The target was a DUF35 domain-containing protein.

Target sequence: MKPMSFERFGKISYVAETKTREFIKYLEEEKIAATQCKKCQKLHFPPRADCDACLSSEMEWAPLSGKCKLITYTNVHFAPTSFRYDAPYTLAVAQLKEGPLVFAPLSKGIPENEVKIGMELKLTPVKMMGDRIIYEIRKP

Starting binder sequence: HPHRRPRLIFEFRFEVPEEDAKALMSVDYPDARRLADLPPDAKVLSVNNTPEHLLIIYVYRDRRSGRYYIALRFYRWVPN

A model of the two together, with the target as the first chain:
Amino acid sequence: MKPMSFERFGKISYVAETKTREFIKYLEEEKIAATQCKKCQKLHFPPRADCDACLSSEMEWAPLSGKCKLITYTNVHFAPTSFRYDAPYTLAVAQLKEGPLVFAPLSKGIPENEVKIGMELKLTPVKMMGDRIIYEIRKP
Amino acid sequence: HPHRRPRLIFEFRFEVPEEDAKALMSVDYPDARRLADLPPDAKVLSVNNTPEHLLIIYVYRDRRSGRYYIALRFYRWVPN
Repeated sequence: MKPMSFERFGKISYVAETKTREFIKYLEEEKIAATQCKKCQKLHFPPRADCDACLSSEMEWAPLSGKCKLITYTNVHFAPTSFRYDAPYTLAVAQLKEGPLVFAPLSKGIPENEVKIGMELKLTPVKMMGDRIIYEIRKP
Repeated sequence: HPHRRPRLIFEFRFEVPEEDAKALMSVDYPDARRLADLPPDAKVLSVNNTPEHLLIIYVYRDRRSGRYYIALRFYRWVPN
């Protein structure tokens, strides 16, 4: 039985389809990118087609390093067998070096006793089966 | 926080298959509780409440679309 849909983590309901497609292209190239307002320079991650501060639609792509610091996290409780591949799992909020907050799964490769607030991490694209790609937070 | 209120800073949701959502809704999650105004059918999956921040993870069914989501709300505690 295939697990469903956690690869949709970070889906952005307000992103235009053309921005979503370009974002996925960046992920496939192992890159994390935001959109930046040409008028006020505000960075948006997940990417936006318009600026939420000045309402301009003049946006450009800006590469991000992926470097981030852990702000907070929480464990999702053990799920039934259909969830076992994705649960129990840890969801985290991190602050990118460039400023924006990000929500993503924390890699299961990080031992629980090593997880602490403020630790240095990296937002990382992850290729999945079936030409799917997501991002998660891993050790640098 | 009797003298503080949560200010929403950041929220996310992602769609999950109905069978996974229903499995999550059928399980009793100890220590989960409600600290903010959430959708009426939401089931809280996890809460992390610190002096500075409140993080709530929950699963719910969107009444307009009928689709199921896991959602996150990240709040800052601010004075009343």

All structures and effects on binding were computed predictions, not measurements.

## Step 1: D20→F/V27→Y

In the starting binder, the first baseline, helix residue D20 grazed target M4 and F83, and loop residue V27 rested on target P80. The double substitution was predicted to bind worse and was dropped. No reliable pose emerged, so neither change could be singled out.

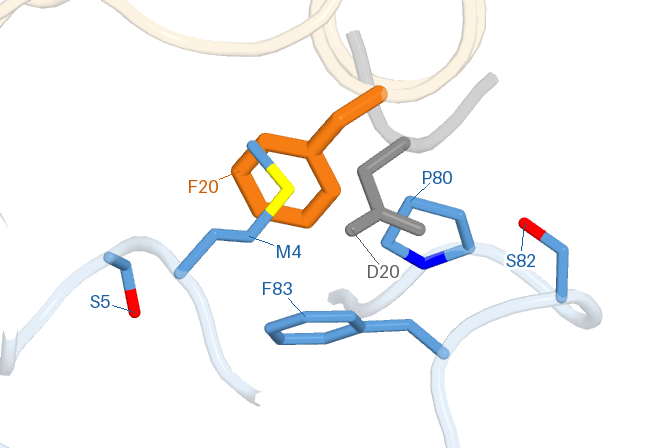
D20→F near target M4, P80 and F83, with the old side chain gray, the new one orange and target residues blue. Here and below, any dashes link polar atoms that lie close in one sampled model; some don't hold up in repeat predictions, and the text doesn't count them.

## Step 2: D20→A/L55→F

Alanine at binder position 20 was paired with replacement of L55, which lay against target T72, Y73 and T74 from strand 3. This variant was also predicted to bind worse and was discarded. Its placement was too uncertain to show why.

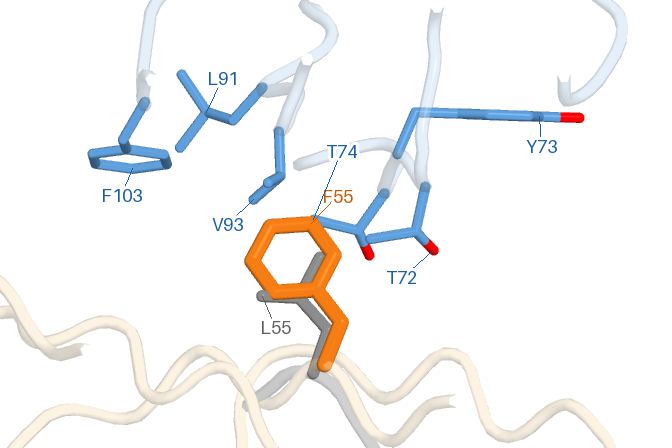
L55→F beside target T72, Y73 and T74.

## Step 3: I70→S

Binder I70, on strand 4, had no stable target contact. Predicted binding was about the same with serine, and the baseline stood. Serine found no partner either, suggesting that the position contributed little here, although the pose shifted.

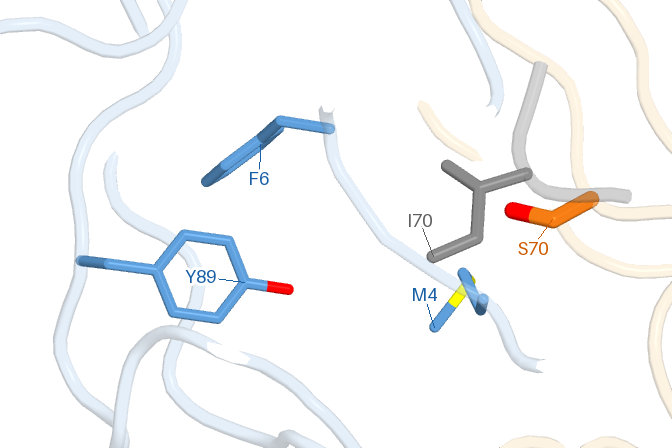
I70→S with target M4, F6 and Y89.

## Step 4: N48→Y

On strand 2, binder N48 hydrogen-bonded to target T72 and the backbone of Y73. The tyrosine variant, predicted to bind worse, was not kept. It could not be placed reliably, but losing the amide's hydrogen bonding was a plausible cause.

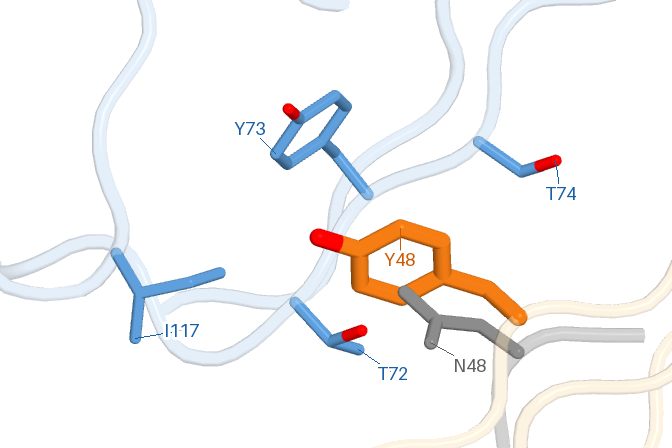
N48→Y beside target T72, Y73 and T74.

## Step 5: V16→I/D20→L

Binder loop residue V16 lacked a consistent contact, while D20 sat at the edge of target M4 and F83. The pair was predicted to bind worse and was rejected. Again no dependable pose resulted. All three variants lacking D20 had fared worse, hinting that its polar side chain mattered, but each carried a second substitution.

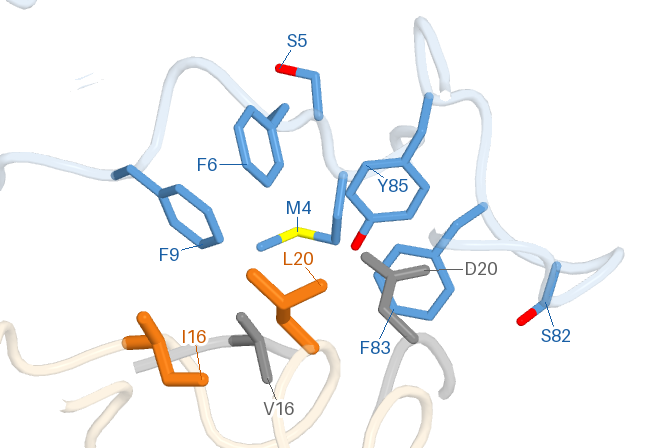
V16→I/D20→L near target M4, F9 and F83.

## Step 6: A23→L

A23, in the binder's helix, only brushed target P80. Leucine left predicted binding essentially unchanged and was not adopted. The pose moved and the longer side chain made no lasting contact, so it probably buried little extra surface.

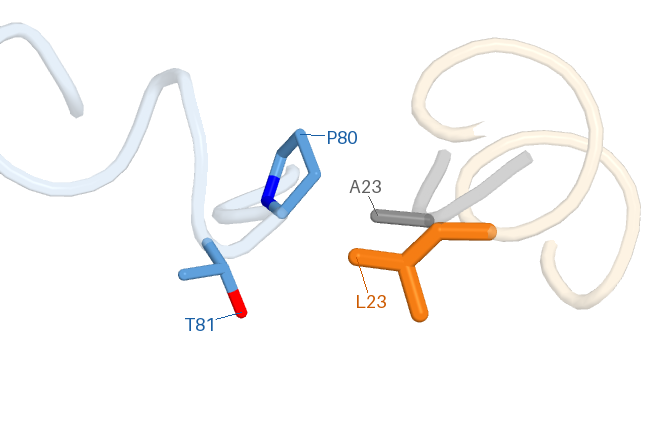
A23→L near target P80 and T81.

## Step 7: L24→I/L55→M

Binder helix residue L24 contacted target F83, and L55 covered target T72 to T74. The variant was predicted to bind about as well as the baseline, which was retained. In a shifted pose, I24 met target F78 instead, and M55 kept leucine's partners. Both replacements apparently preserved enough hydrophobic packing.

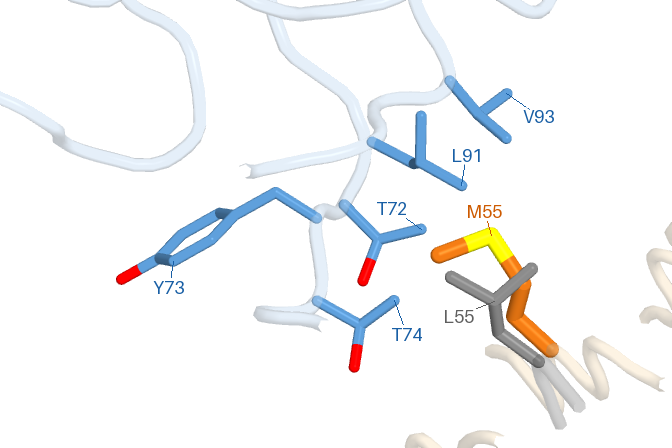
L55→M beside target T72, Y73 and T74.

## Step 8: F74→L

Binder F74, on strand 4, lay against target I71, T72, V93 and L101. With leucine, the design was predicted to bind far better and became the baseline.

L74 retained only target V93, and the binder repositioned. Its F10 also reached V93, and its D20 met target P80 and hydrogen-bonded to T81, although its N48 lost the bond to target T72. The smaller side chain may have relieved crowding in this background, letting the whole binder settle better.

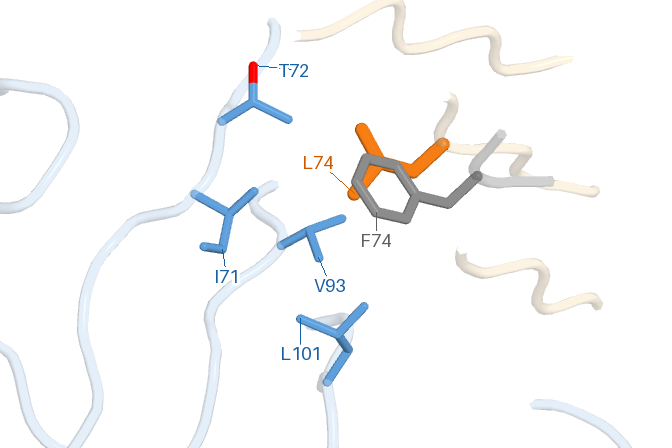
F74→L among target I71, T72, V93 and L101.

## Step 9: L55→S

Binder L55 still spanned target T72, Y73 and T74. Serine gave a design predicted to bind far worse, so leucine stayed. S55 merely grazed T72, the pose changed, and binder D20 lost its bond to target T81. A short polar side chain was probably unable to cover this target strand.

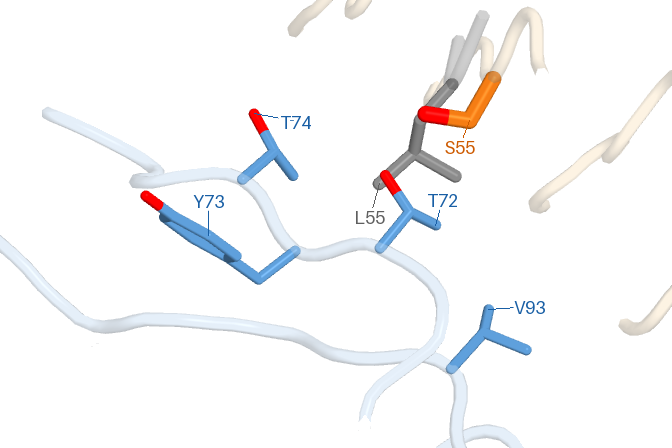
L55→S beside target T72, Y73, T74 and V93.

## Step 10: N48→Y

In this baseline, binder N48 hydrogen-bonded only to the backbone of target Y73. The tyrosine variant was again predicted to bind worse and was set aside. Its ring leaned on Y73 without making that bond, suggesting that packing could not replace a polar partner for the backbone.

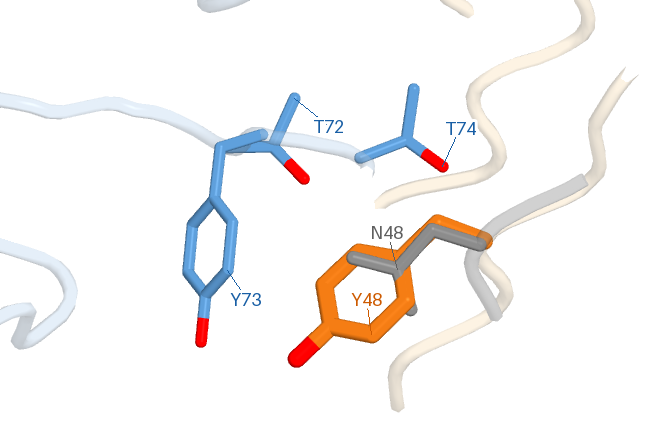
N48→Y with target T72, Y73 and T74.

## Step 11: F12→Q

Binder F12, on strand 1, touched target F9, P46 and F103. The glutamine variant was predicted to bind better and was carried forward. Q12 lay against target Y14, the backbone of binder R13 hydrogen-bonded to that same residue, and binder I70 reached target F6. Exchanging a rigid ring for a slimmer, flexible side chain may have allowed these contacts.

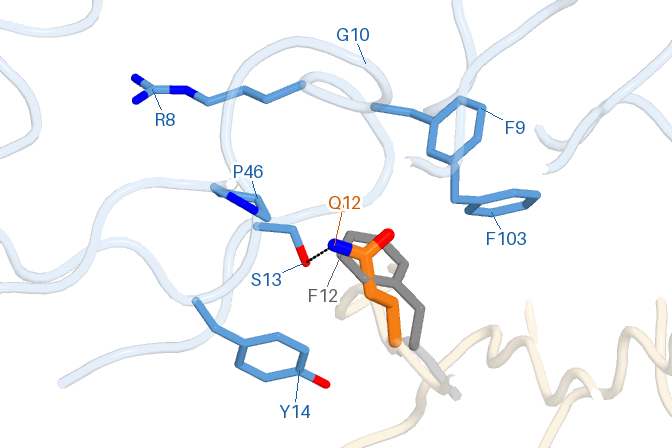
F12→Q among target F9, Y14, P46 and F103.

## Step 12: I70→F/L72→G

On strand 4, binder I70 contacted target F6, and binder L72 contacted target V93 and F103. Predicted to bind better, the double variant became the baseline.

F70 packed against target L91, while G72 scarcely reached F103. As the pose shifted, binder Q12 met target P46 and F103 and binder S46 met target V76, but the R13 backbone bond disappeared. Redistributing bulk along the strand may have suited this hydrophobic face, though neither substitution was tested alone.

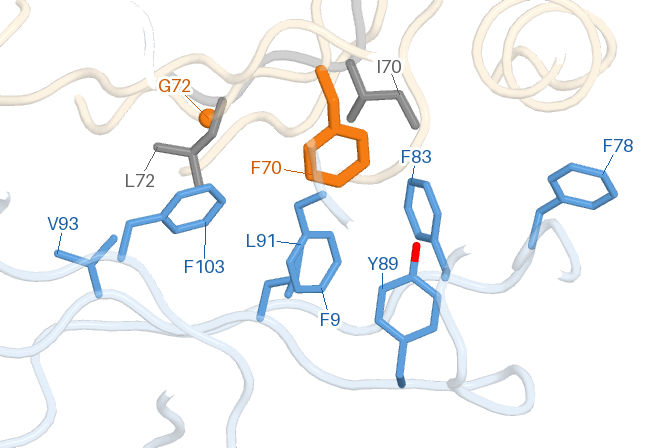
I70→F/L72→G facing target L91, V93 and F103.

## Step 13: I57→A

From strand 3, binder I57 touched target T74, L91 and F103. Alanine made no appreciable difference to predicted binding, and isoleucine was kept. A57 only skimmed T74 and L91, but binder Q12 gained hydrogen bonds to target Y135 and the F103 backbone. These may have offset the contacts lost here and elsewhere.

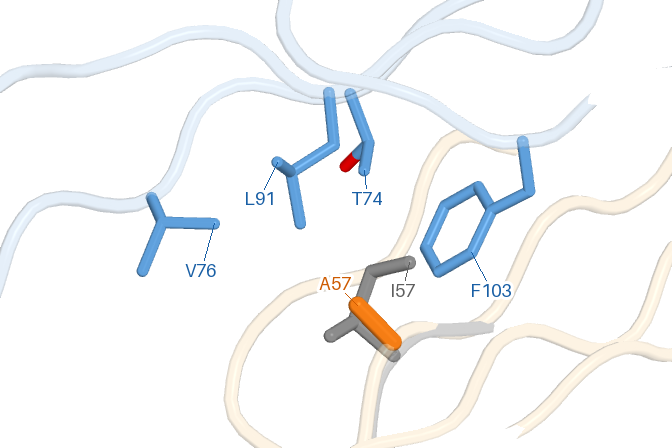
I57→A near target T74, V76, L91 and F103.

## Step 14: L74→F

This substitution restored the starting residue in place of binder L74, which touched target V93. The design was predicted to bind about equally well, and the baseline kept leucine. F74 regained target I71, T72 and L101. The contrast with step 8 suggested dependence on context: neighboring G72 may have left room for the ring, although binder positions 12 and 70 had also changed.

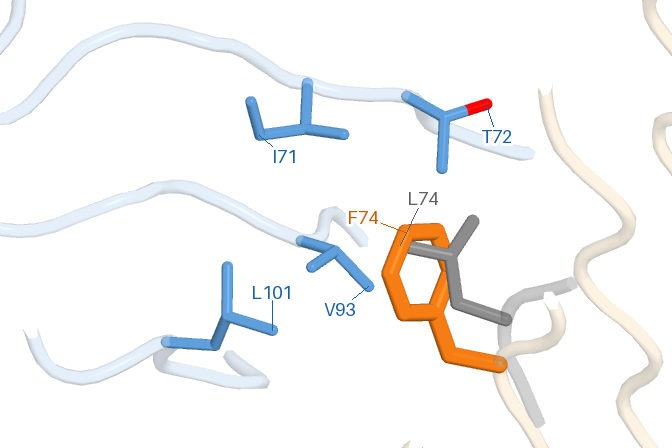
L74→F among target I71, T72, V93 and L101.

## Step 15: Y69→R

Binder Y69, on strand 4, made no persistent target contact. Predicted binding held level with arginine, which was not retained. R69 likewise engaged nothing, consistent with a position outside the interface.

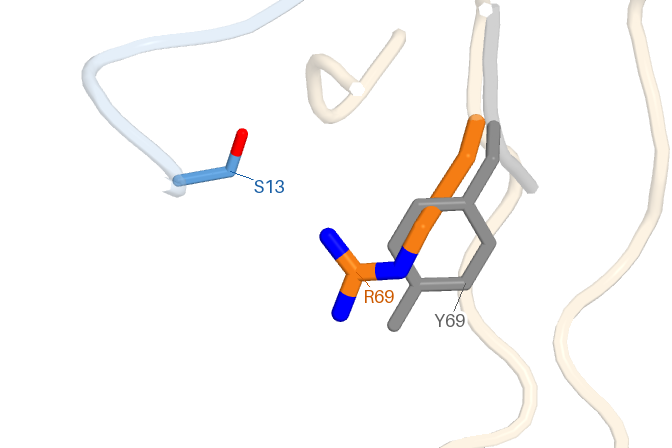
Y69→R with target S13.

## Step 16: N48→Q

Binder N48 hydrogen-bonded to the backbone of target Y73 and touched target T74. The glutamine variant was predicted to bind much like the baseline, so asparagine remained. Q48 kept both interactions and added packing against Y73. Preserving the amide likely explained why it was tolerated where tyrosine was not.

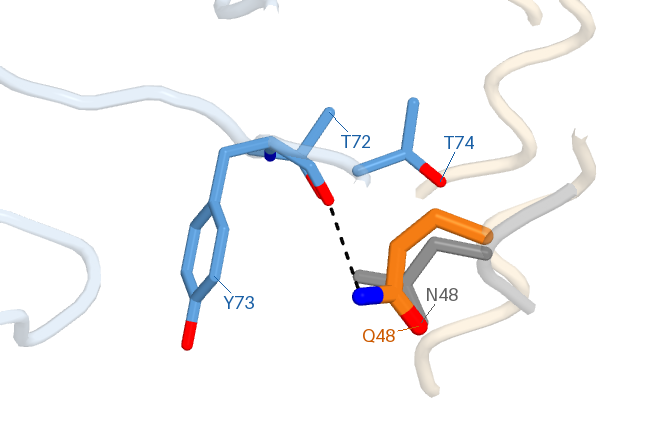
N48→Q beside target T72, Y73 and T74.

## Step 17: E15→V

Binder E15, on strand 1, lightly touched target F9 and K11. With valine, predicted binding was neither clearly better nor worse, and the baseline stood. V15 formed backbone-to-backbone hydrogen bonds with target F9 and G10; the contacts did not explain why this brought no gain.

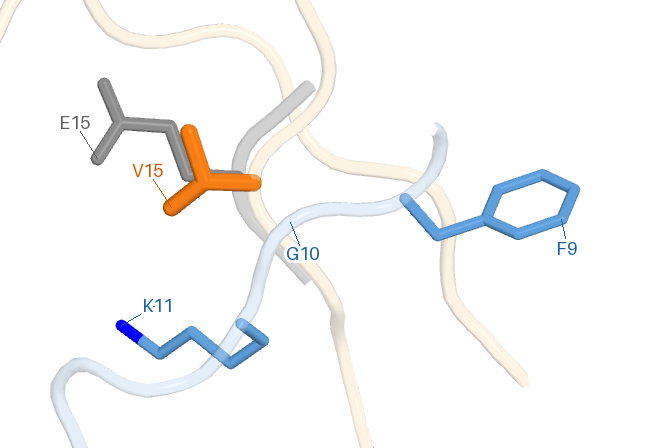
E15→V beside target F9, G10 and K11.

## Final design and target preferences

The best design carried F12→Q/I70→F/L72→G/F74→L and was predicted to bind far better than the start, with a confidently modelled interface.

Final binder sequence: HPHRRPRLIFEQRFEVPEEDAKALMSVDYPDARRLADLPPDAKVLSVNNTPEHLLIIYVYRDRRSGRYYFAGRLYRWVPN

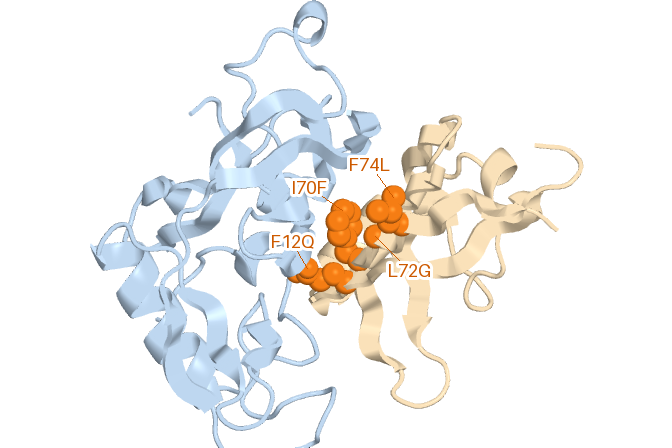
The final complex, with the target pale blue, the binder pale orange and side chains that differ from the start as orange spheres.

The predictions favored a binder sheet covering the target's hydrophobic L91, V93, L101 and F103, here through binder F10, F14, I57, F70 and L74. Binder A23, L24 and V27 covered the target loop at F78 and P80. Along target T72 to N75, binder S46 and N48 supplied hydrogen bonds and L55 supplied packing. The clearest preferences were an amide at binder position 48 and leucine, or possibly methionine, at 55.

Fit appeared to matter more than bulk. The predictions favored glutamine over phenylalanine at binder position 12, and F70 together with G72. Leucine at 74 was strongly preferred in the starting background, although phenylalanine was tolerated later, as was alanine at 57. They argued against tyrosine at 48, serine at 55 and, less certainly, nonpolar replacements for D20, which hydrogen-bonded to target S82 in the final model.